User: The target is a site-specific integrase from Phocaeicola, possibly just one domain of it.

Target sequence: MRYDGTVSPILSETSPSFLGWDELRTVMETDMPAGRLERVKDVFVFCALTGLSYQGISALCPSHLFRDDEGTLWICRTRAEGTEVGDSCTSRVPLLKPAMVLLEKYRGWNPMNPEGPCFPVPSVQKMNEYLKEVSVQCRISKRLTTQMARNTFVVTVTLANQIPKGHVREMLGYSSDYMLRHYMQALERNSQKA

Starting minibinder: MRFSRNSPARPYARMDVFDYFMGINQEKSMAELLRKSVENGGSPPLLRILERLLAEGQTRISQGELLRLLEEDPEYRARQAEEQRRQRQ

The predicted pose of the binder on its target:
């Protein structure tokens, strides 16, 4: 297990397009110096723990939360308009406990509209800009984006913890295993290219 | 090829183990949790629990313990019931 601790910054343009376990924990545990960064970090973390896209988390409302008989909280949504409706596939993802805490942390962020969006998600431009600052605070050289958070869900949160691919497919809302396989192939290419 | 598509619909048989790796039992400063929760609009149940425990002299809490205490709050319990009714419809 001898990592060469000399991986040169000069050659560091190649990096994986997802966070490993320790990197994700670092992001979760790093305090931000400003509220705008704290909120963007929390949005990123929620996406990494749930697999939601930027559009998905922007549209997430309390009416999408369902609790089963064992007490597990689930996000259940029909995919956005224009999806492959013929399969009737609904995105279903169970919430891990850190994600449940984030929901409570923001439940009252917009008291005039408590049934509206769960999170104060800024524009994609501000998300990308603030995530650059978050990566500096966390000392992570990888580019943080909501797509990268979704990649982290697939690789680090689910598959690396032996969640079956069929369940991961259902959580992502894919109607067939082919869609997940195609996603994984693209992810592997980008990781090697990066 | 025999893998997984035919598995039961319950995907997180290992949720307890994964929660452990994500540090659900790691204790954190309650004063910092309260400050961040107020700043970001934390739910009334969350704020009540943190304020009560701080007033009782406690200084640290884990996310797991926080969630367990939330289940004692009447407003939180009403939300759970609504979520369950919604699931059954």
């Amino acid at each position: 297990m001898r990592y060469d601790g000399t991986v040169s910054p000069i050659l560091s343009e190649t990096s994986p397009s997802f966070l490993g376990w320790d990197e994700l924990r670092t992001v979760m545990e790093t305090d931000m110096p400003a509220g705008r960064l704290e909120r963007v970090k929390d949005v990123f973390v929620f996406c990494a723990l749930t697999g939601l896209s930027y559009q998905g988390i922007s549209a997430l409302c309390p009416s999408h939360l369902f609790r089963d008989d064992e007490g597990t909280l689930w996000i259940c949504r029909t995919r956005a308009e224009g999806t492959e409706v013929g399969d009737s596939c609904t995105s279903r993802v169970p919430l891990l406990k850190p994600a449940m805490v984030l929901l409570e942390k923001y439940r009252g962020w917009n008291p005039m509209n408590p049934e509206g969006p769960c999170f104060p998600v800024p524009s994609v431009q501000k998300m990308n800009e603030y995530l650059k600052e978050v990566s500096v605070q966390c000392r992570i050289s990888k580019r943080l984006t909501t797509q990268m958070a979704r990649n982290t869900f697939v690789v680090t949160v689910t598959l690396a913890n032996q969640i079956p691919k069929g369940h991961v497919r259902e959580m992502l809302g894919y109607s067939s295993d082919y869609m997940l396989r195609h996603y994984m192939q693209a992810l592997e290419r980008n990781s090697q290219k990066a | 090829m025999r893998f997984s598509r035919n598995s039961p619909a319950r995907p997180y048989a290992r949720m307890d183990v994964f929660d452990y790796f994500m540090g659900i039992n790691q204790e954190k400063s309650m004063a910092e949790l309260l400050r961040k929760s107020v700043e970001n609009g934390g739910s009334p149940p969350l704020l009540r629990i943190l304020e009560r425990l701080l007033a009782e002299g406690q200084t640290r809490i884990s996310q797991g313990e926080l969630l367990r205490l939330l289940e004692e709050d009447p407003e939180y319990r009403a939300r759970q019931a609504e979520e369950q009714r919604r699931q059954r419809q």

All structures and effects here come from computed predictions, with no experimental confirmation.

In the first round, are F18E, D19F and N40D together predicted to weaken or strengthen binding?

Reply: They weaken it greatly, and no reliable bound arrangement emerges. In the starting binder, Phe18 touches target Asn161, Asp19 lies against target Lys97, and Asn40 hydrogen-bonds to target Arg39 beside Lys105 and Tyr106. All three replacements alter charge, and none can be blamed alone.

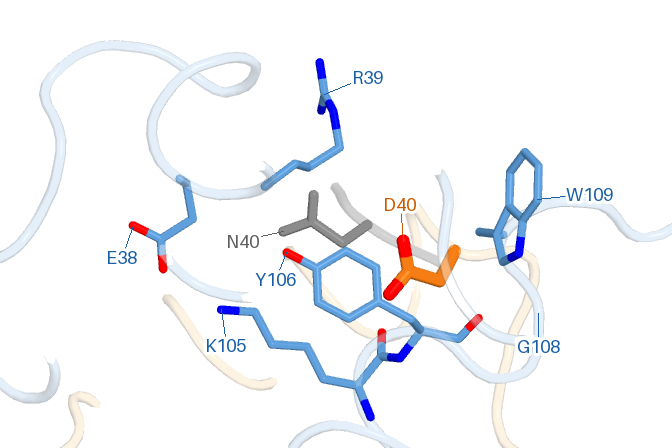
N40D is overlaid near target Arg39, Lys105 and Tyr106, with the old side chain gray, the new one orange and target residues blue. Here and below, any dashes link polar atoms that lie close in one sampled model; only those that persist from model to model count as bonds in the text.

User: Would L67R make a stronger or weaker candidate?

Reply: Much weaker, by prediction, again without a dependable pose. Binder Leu67, in helix 4, rests on target Lys97, Met100 and Val101. Arginine probably fails because it brings a positive charge onto a largely greasy patch, next to a lysine.

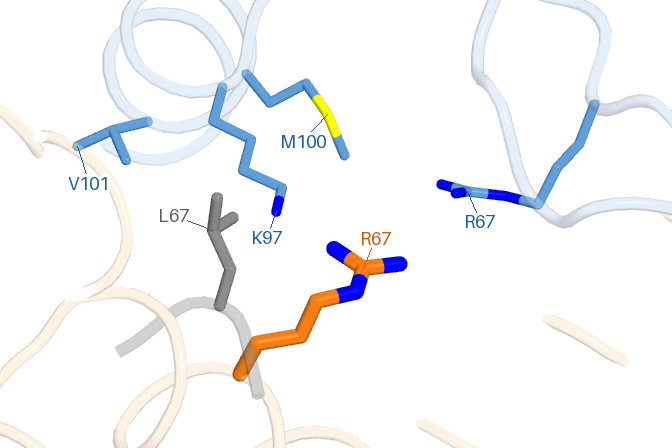
L67R is overlaid near target Lys97, Met100 and Val101.

User: Is the I24L variant a stronger or weaker binder than the running best?

Reply: Neither; it is predicted to be about on par, so the starting design stays. Binder Ile24, in a loop, contacts target Lys97 and Pro98, while leucine only grazes target Trp21, Arg25 and Glu29. The original contacts appear dispensable.

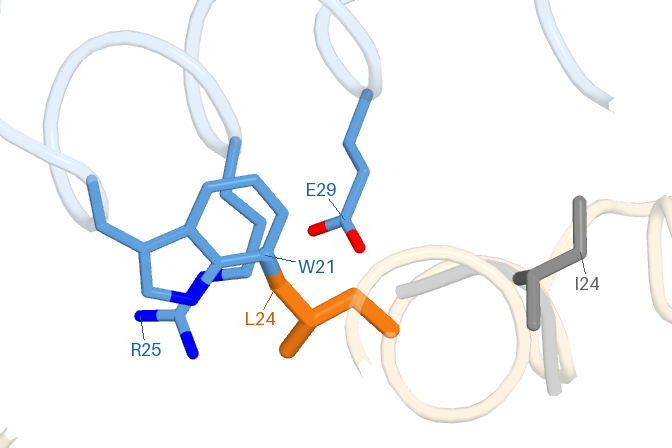
I24L is shown with target Trp21, Arg25 and Glu29.

User: Does R79H weaken or strengthen binding?

Reply: It weakens predicted binding. Binder Arg79, in helix 5, forms a salt bridge with target Glu104 despite the like charge of target Arg107 nearby. Histidine hydrogen-bonds to Arg107, but the bridge disappears and the pose shifts. It is likely too short and too weakly charged to substitute.

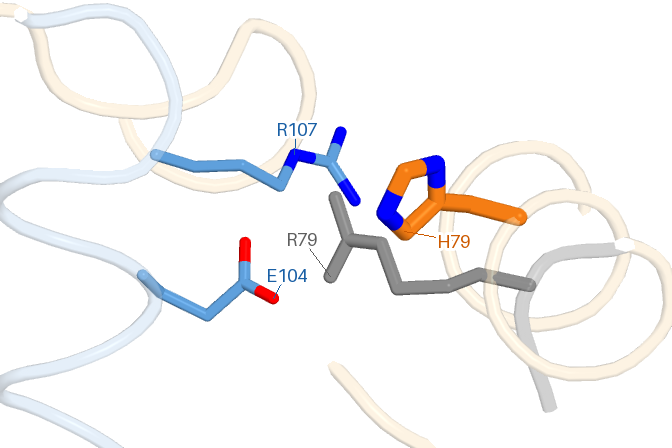
R79H is shown with target Glu104 and Arg107.

User: Would K36N give a stronger or weaker candidate?

Reply: Weaker, the prediction suggests. From helix 2, binder Lys36 makes salt bridges with target Asp31 and Glu38. Asparagine manages a hydrogen bond to Glu38, and the binder shifts. This acidic pair seems to favor a long, positive partner.

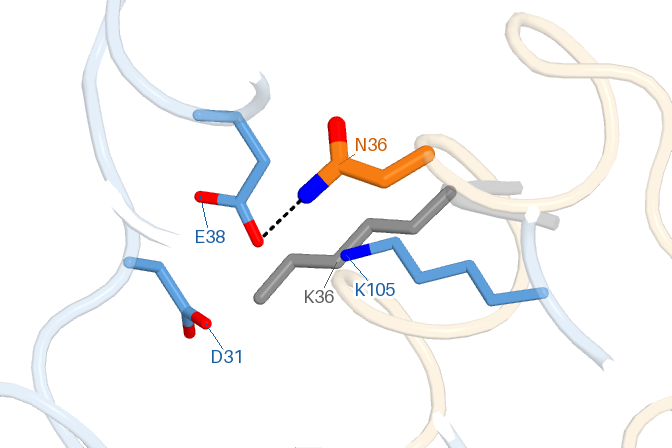
K36N is shown with target Asp31, Glu38 and Lys105.

User: With K36Y, R79Q and Q87D, is the binder stronger or weaker than the running best?

Reply: Far weaker in the model, with no trustworthy placement. The binder gives up both positive residues just discussed, and Gln87, which lay against target Phe66 and Asp68, becomes acidic. Lost salt bridges and new repulsion are plausible causes, though this round cannot separate them.

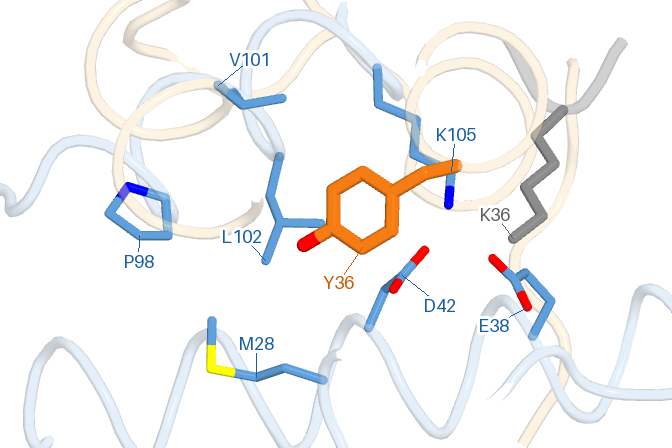
K36Y is overlaid near target Met28, Glu38, Asp42 and Lys105.

User: Does F21R weaken or strengthen binding?

Reply: It strengthens predicted binding and becomes the running best. Binder Phe21, in helix 1, lies against target Trp21. Arginine keeps that contact, and its backbone hydrogen-bonds to target Arg25. Nearby, binder Phe18 gains contact with target Leu49, and binder Met22 with target Arg25. Arginine's long stem may cover the tryptophan while letting the helix settle more favorably.

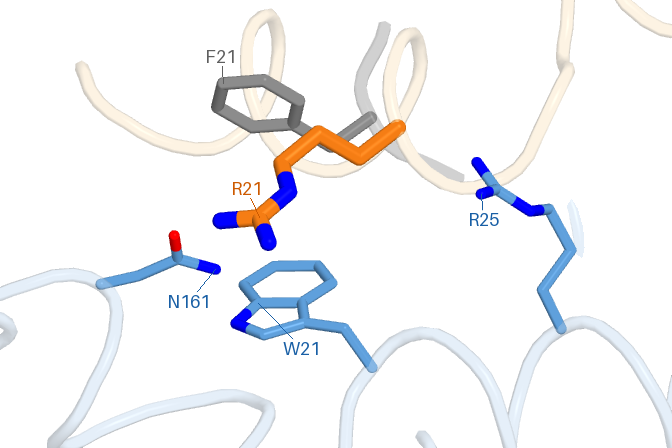
F21R is shown with target Trp21, Arg25 and Asn161.

User: Would adding Y12F, F18L and Q80A make a stronger or weaker candidate?

Reply: Stronger, as modelled, and all three carry forward. Binder Tyr12, in a loop, touches target Pro94 and Met171; phenylalanine also reaches Leu96, Phe153, Thr158 and Ile163. Shedding the hydroxyl may suit this mostly nonpolar pocket.

Binder Leu18 keeps target Trp21 and Leu96, trading Leu49 and Val157 for Asn161, to which binder Arg21 now hydrogen-bonds. Binder Ala80 touches target Arg67, as glutamine did. The gain cannot be assigned to one replacement.

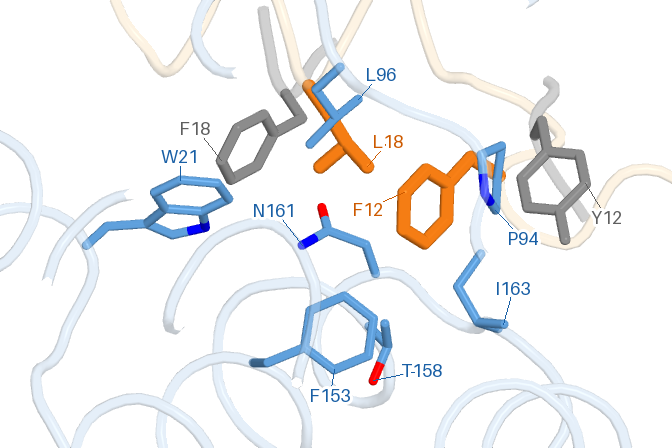
Y12F and F18L are shown with target Trp21, Pro94, Leu96, Phe153, Asn161 and Ile163.

User: Is a variant with R10A, Q26S and Q87N stronger or weaker than the running best?

Reply: Neither; the prediction is about level, so they are not kept. Binder Ala10 touches target Trp74, where arginine only skimmed Glu70. Binder Ser26 loses glutamine's hydrogen bond to target Arg25. Binder Asn87 gives up target Asp68 but retains Phe66 and Arg67, hydrogen-bonding to the latter's backbone. Gains and losses may cancel.

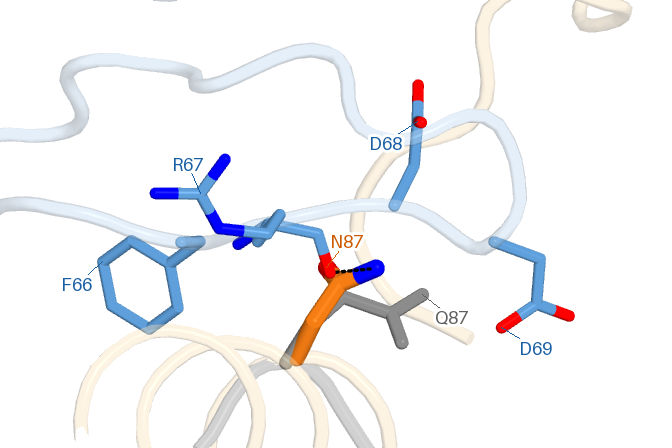
Q87N is shown with target Phe66, Arg67, Asp68 and Asp69.

User: Does Q87N alone weaken or strengthen binding?

Reply: Neither; predicted binding is steady. The binder's shorter amide again trades contact with target Asp68 for a hydrogen bond to the backbone of target Arg67. Either neutral amide seems to suit this end of helix 5.

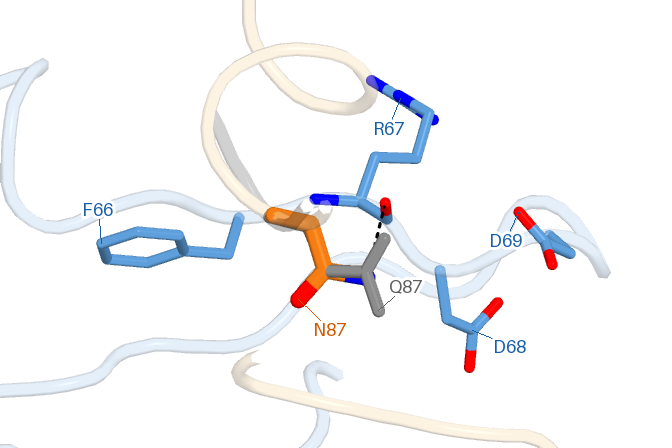
Q87N alone is shown with target Phe66, Arg67 and Asp68.

User: Would S43T give a stronger or weaker candidate?

Reply: Much weaker, according to the model. Binder Ser43, in the loop after helix 2, hydrogen-bonds to target Glu104, including backbone to backbone, and touches target Arg107. Threonine holds no lasting contact. It keeps the hydroxyl, so its extra methyl probably crowds the site or distorts the loop.

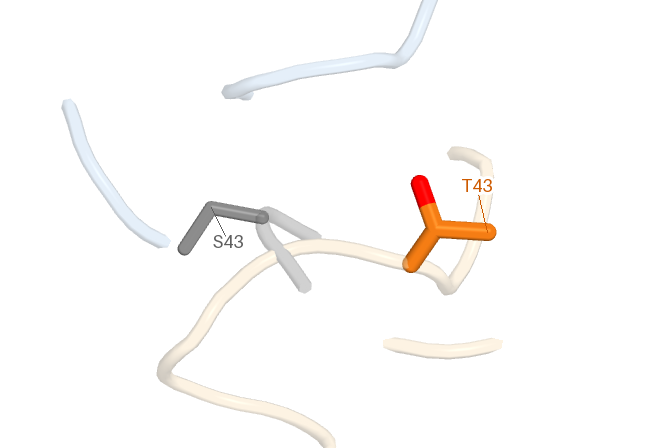
The binder's S43T replacement is shown close up.

User: With L18F, R21D and M22F, is the binder stronger or weaker than the running best?

Reply: Weaker, by prediction. Binder Phe18 touches target Asn161 and Ile163, leaving Trp21 and Leu96. Binder Asp21 loses all of arginine's contacts. Binder Met22 spanned target Trp21, Met28, Leu49, Pro98 and Val157, whereas phenylalanine reaches only Trp21. A rigid ring may fit there less well than a flexible chain, but the replacements are not tested separately here.

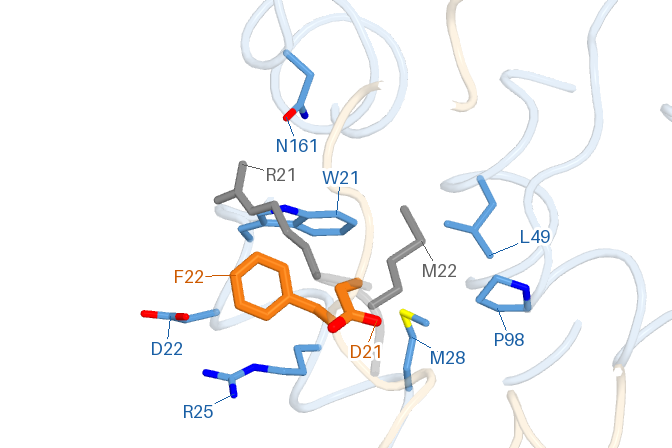
M22F and R21D are shown with target Trp21, Arg25, Met28, Leu49, Pro98 and Asn161.

User: Does E32S weaken or strengthen binding?

Reply: Neither; it holds steady in the prediction. Binder Glu32, in helix 2, sits near the like charge of target Asp31, which serine hardly touches. Any repulsion there is apparently minor.

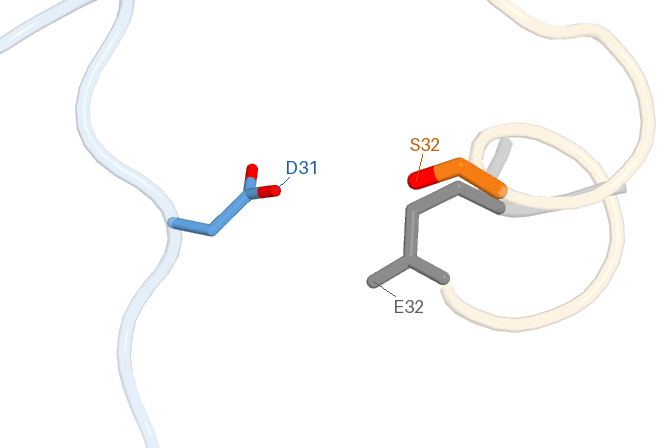
E32S is shown with target Asp31.

User: Would I24V make a stronger or weaker candidate?

Reply: Neither; it is modelled as equivalent. The binder's smaller valine keeps target Lys97 and loses Pro98, which binder Gln63 picks up. As with leucine, this loop position seems to tolerate a similar nonpolar side chain.

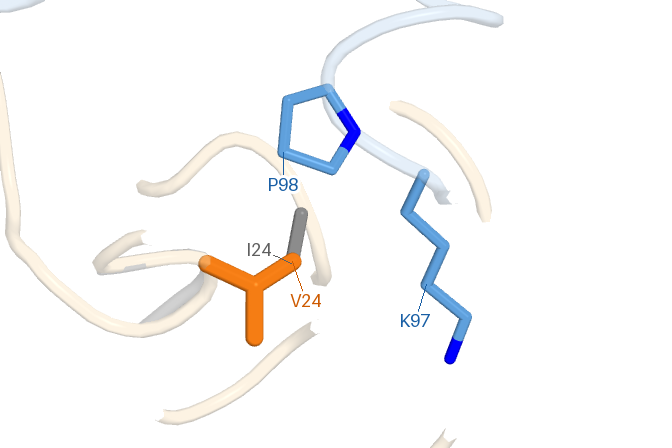
I24V is shown with target Lys97 and Pro98.

User: Is a variant with R10A, S37A and E72Q stronger or weaker than the running best?

Reply: Neither, with predicted binding about on par. Binder Ala10 loses arginine's faint contact with target Glu70, and this time does not engage Trp74. Binder position 37 brushes target Lys105 as serine or alanine, and position 72 has no stable contact either way. All three look peripheral.

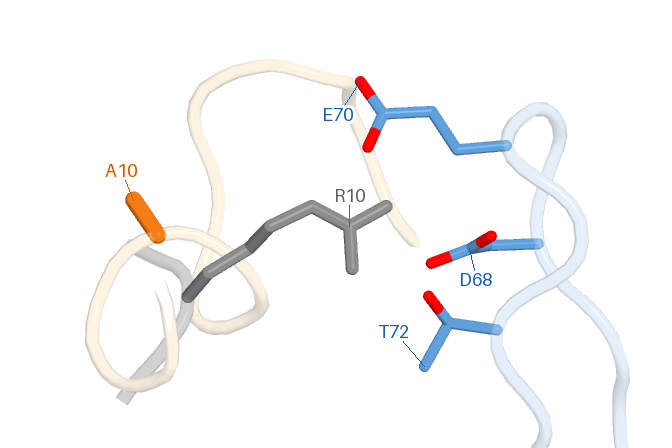
R10A is shown with target Asp68, Glu70 and Thr72.

User: Do F3A, P11A and E83Q weaken or strengthen binding?

Reply: Neither; the computed result is steady. Binder Ala3 loses phenylalanine's contacts with target Phe66, Trp74, Cys76 and Arg92. Binder Ala11 keeps target His167 but drops Trp74 and Met171. Binder Gln83 swaps a salt bridge to target Arg67 for a hydrogen bond, preserving their backbone pairing. The contacts do not explain why so much loss costs so little.

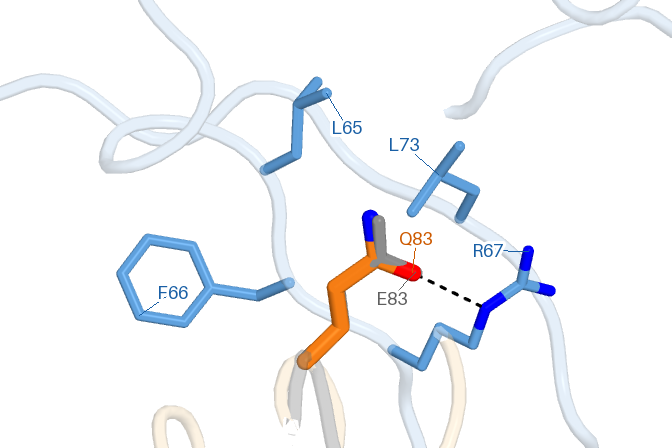
E83Q is shown with target Leu65, Phe66, Arg67 and Leu73.

User: Would L18A give a stronger or weaker candidate?

Reply: Neither; the two seem equivalent in the model. Binder Ala18 still touches target Trp21 and Leu96. It loses target Asn161, as does binder Arg21, but the backbone of binder Arg14 gains a hydrogen bond there. Bulk at position 18 appears unnecessary.

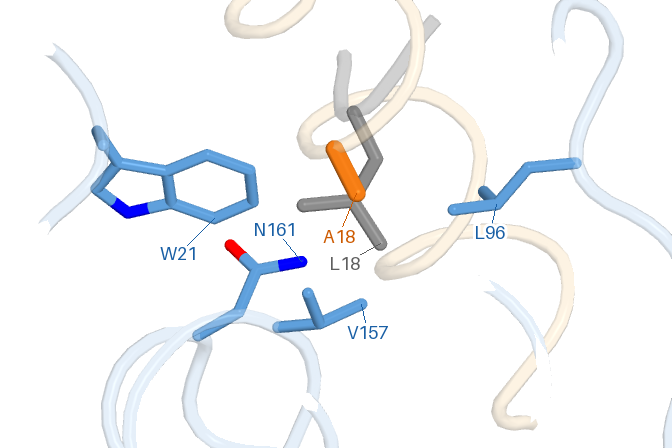
L18A is shown with target Trp21, Leu96, Val157 and Asn161.

User: With A13L, D19E and L67I, is the binder stronger or weaker than the running best?

Reply: Neither; it is predicted to be about even. Binder position 13 stays clear of the target. Binder Glu19 preserves aspartate's hydrogen bond to the backbone of target Lys97 and adds contact with Leu96. Binder Ile67 covers target Lys97, Met100 and Val101 just as leucine did, supporting the idea that this patch prefers a nonpolar partner.

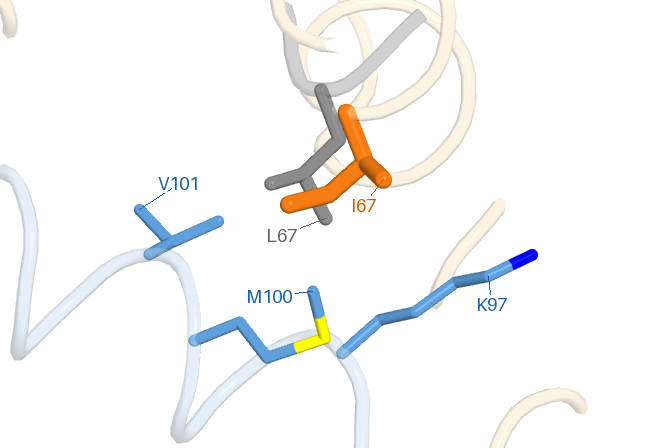
L67I is shown with target Lys97, Met100 and Val101.

User: Which design comes out best, and what does this target want?

Reply: The best is the round eight design, carrying Y12F, F18L, F21R and Q80A. It is predicted to bind far better than the starting design, with a confidently modelled interface.

Final sequence: MRFSRNSPARPFARMDVLDYRMGINQEKSMAELLRKSVENGGSPPLLRILERLLAEGQTRISQGELLRLLEEDPEYRARAAEEQRRQRQ

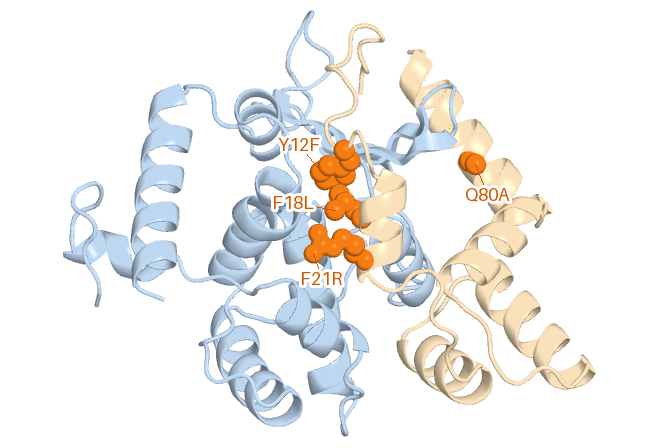
The final complex shows the target in pale blue, the binder in pale orange and the side chains that differ from the start as orange spheres.

The predictions favor a small serine at binder position 43 against target Glu104, and leucine or isoleucine at binder 67 over target Met100 and Val101. They favor long positive side chains at binder 36, facing target Asp31 and Glu38, and at binder 79, facing target Glu104. Arginine at binder 21 suits target Trp21. Binder Phe12 and Met22 cover the nonpolar surfaces around target Phe153 and Leu49, respectively, though neither is tested alone.

Binder positions 18, 24, 32 and 87 tolerate modest replacements. The predictions argue against threonine at 43, arginine at 67 and removing the positive charge at 36 or 79. Acidic residues at 18, 21, 40 and 87 also merit caution, although each appears only within a group of replacements.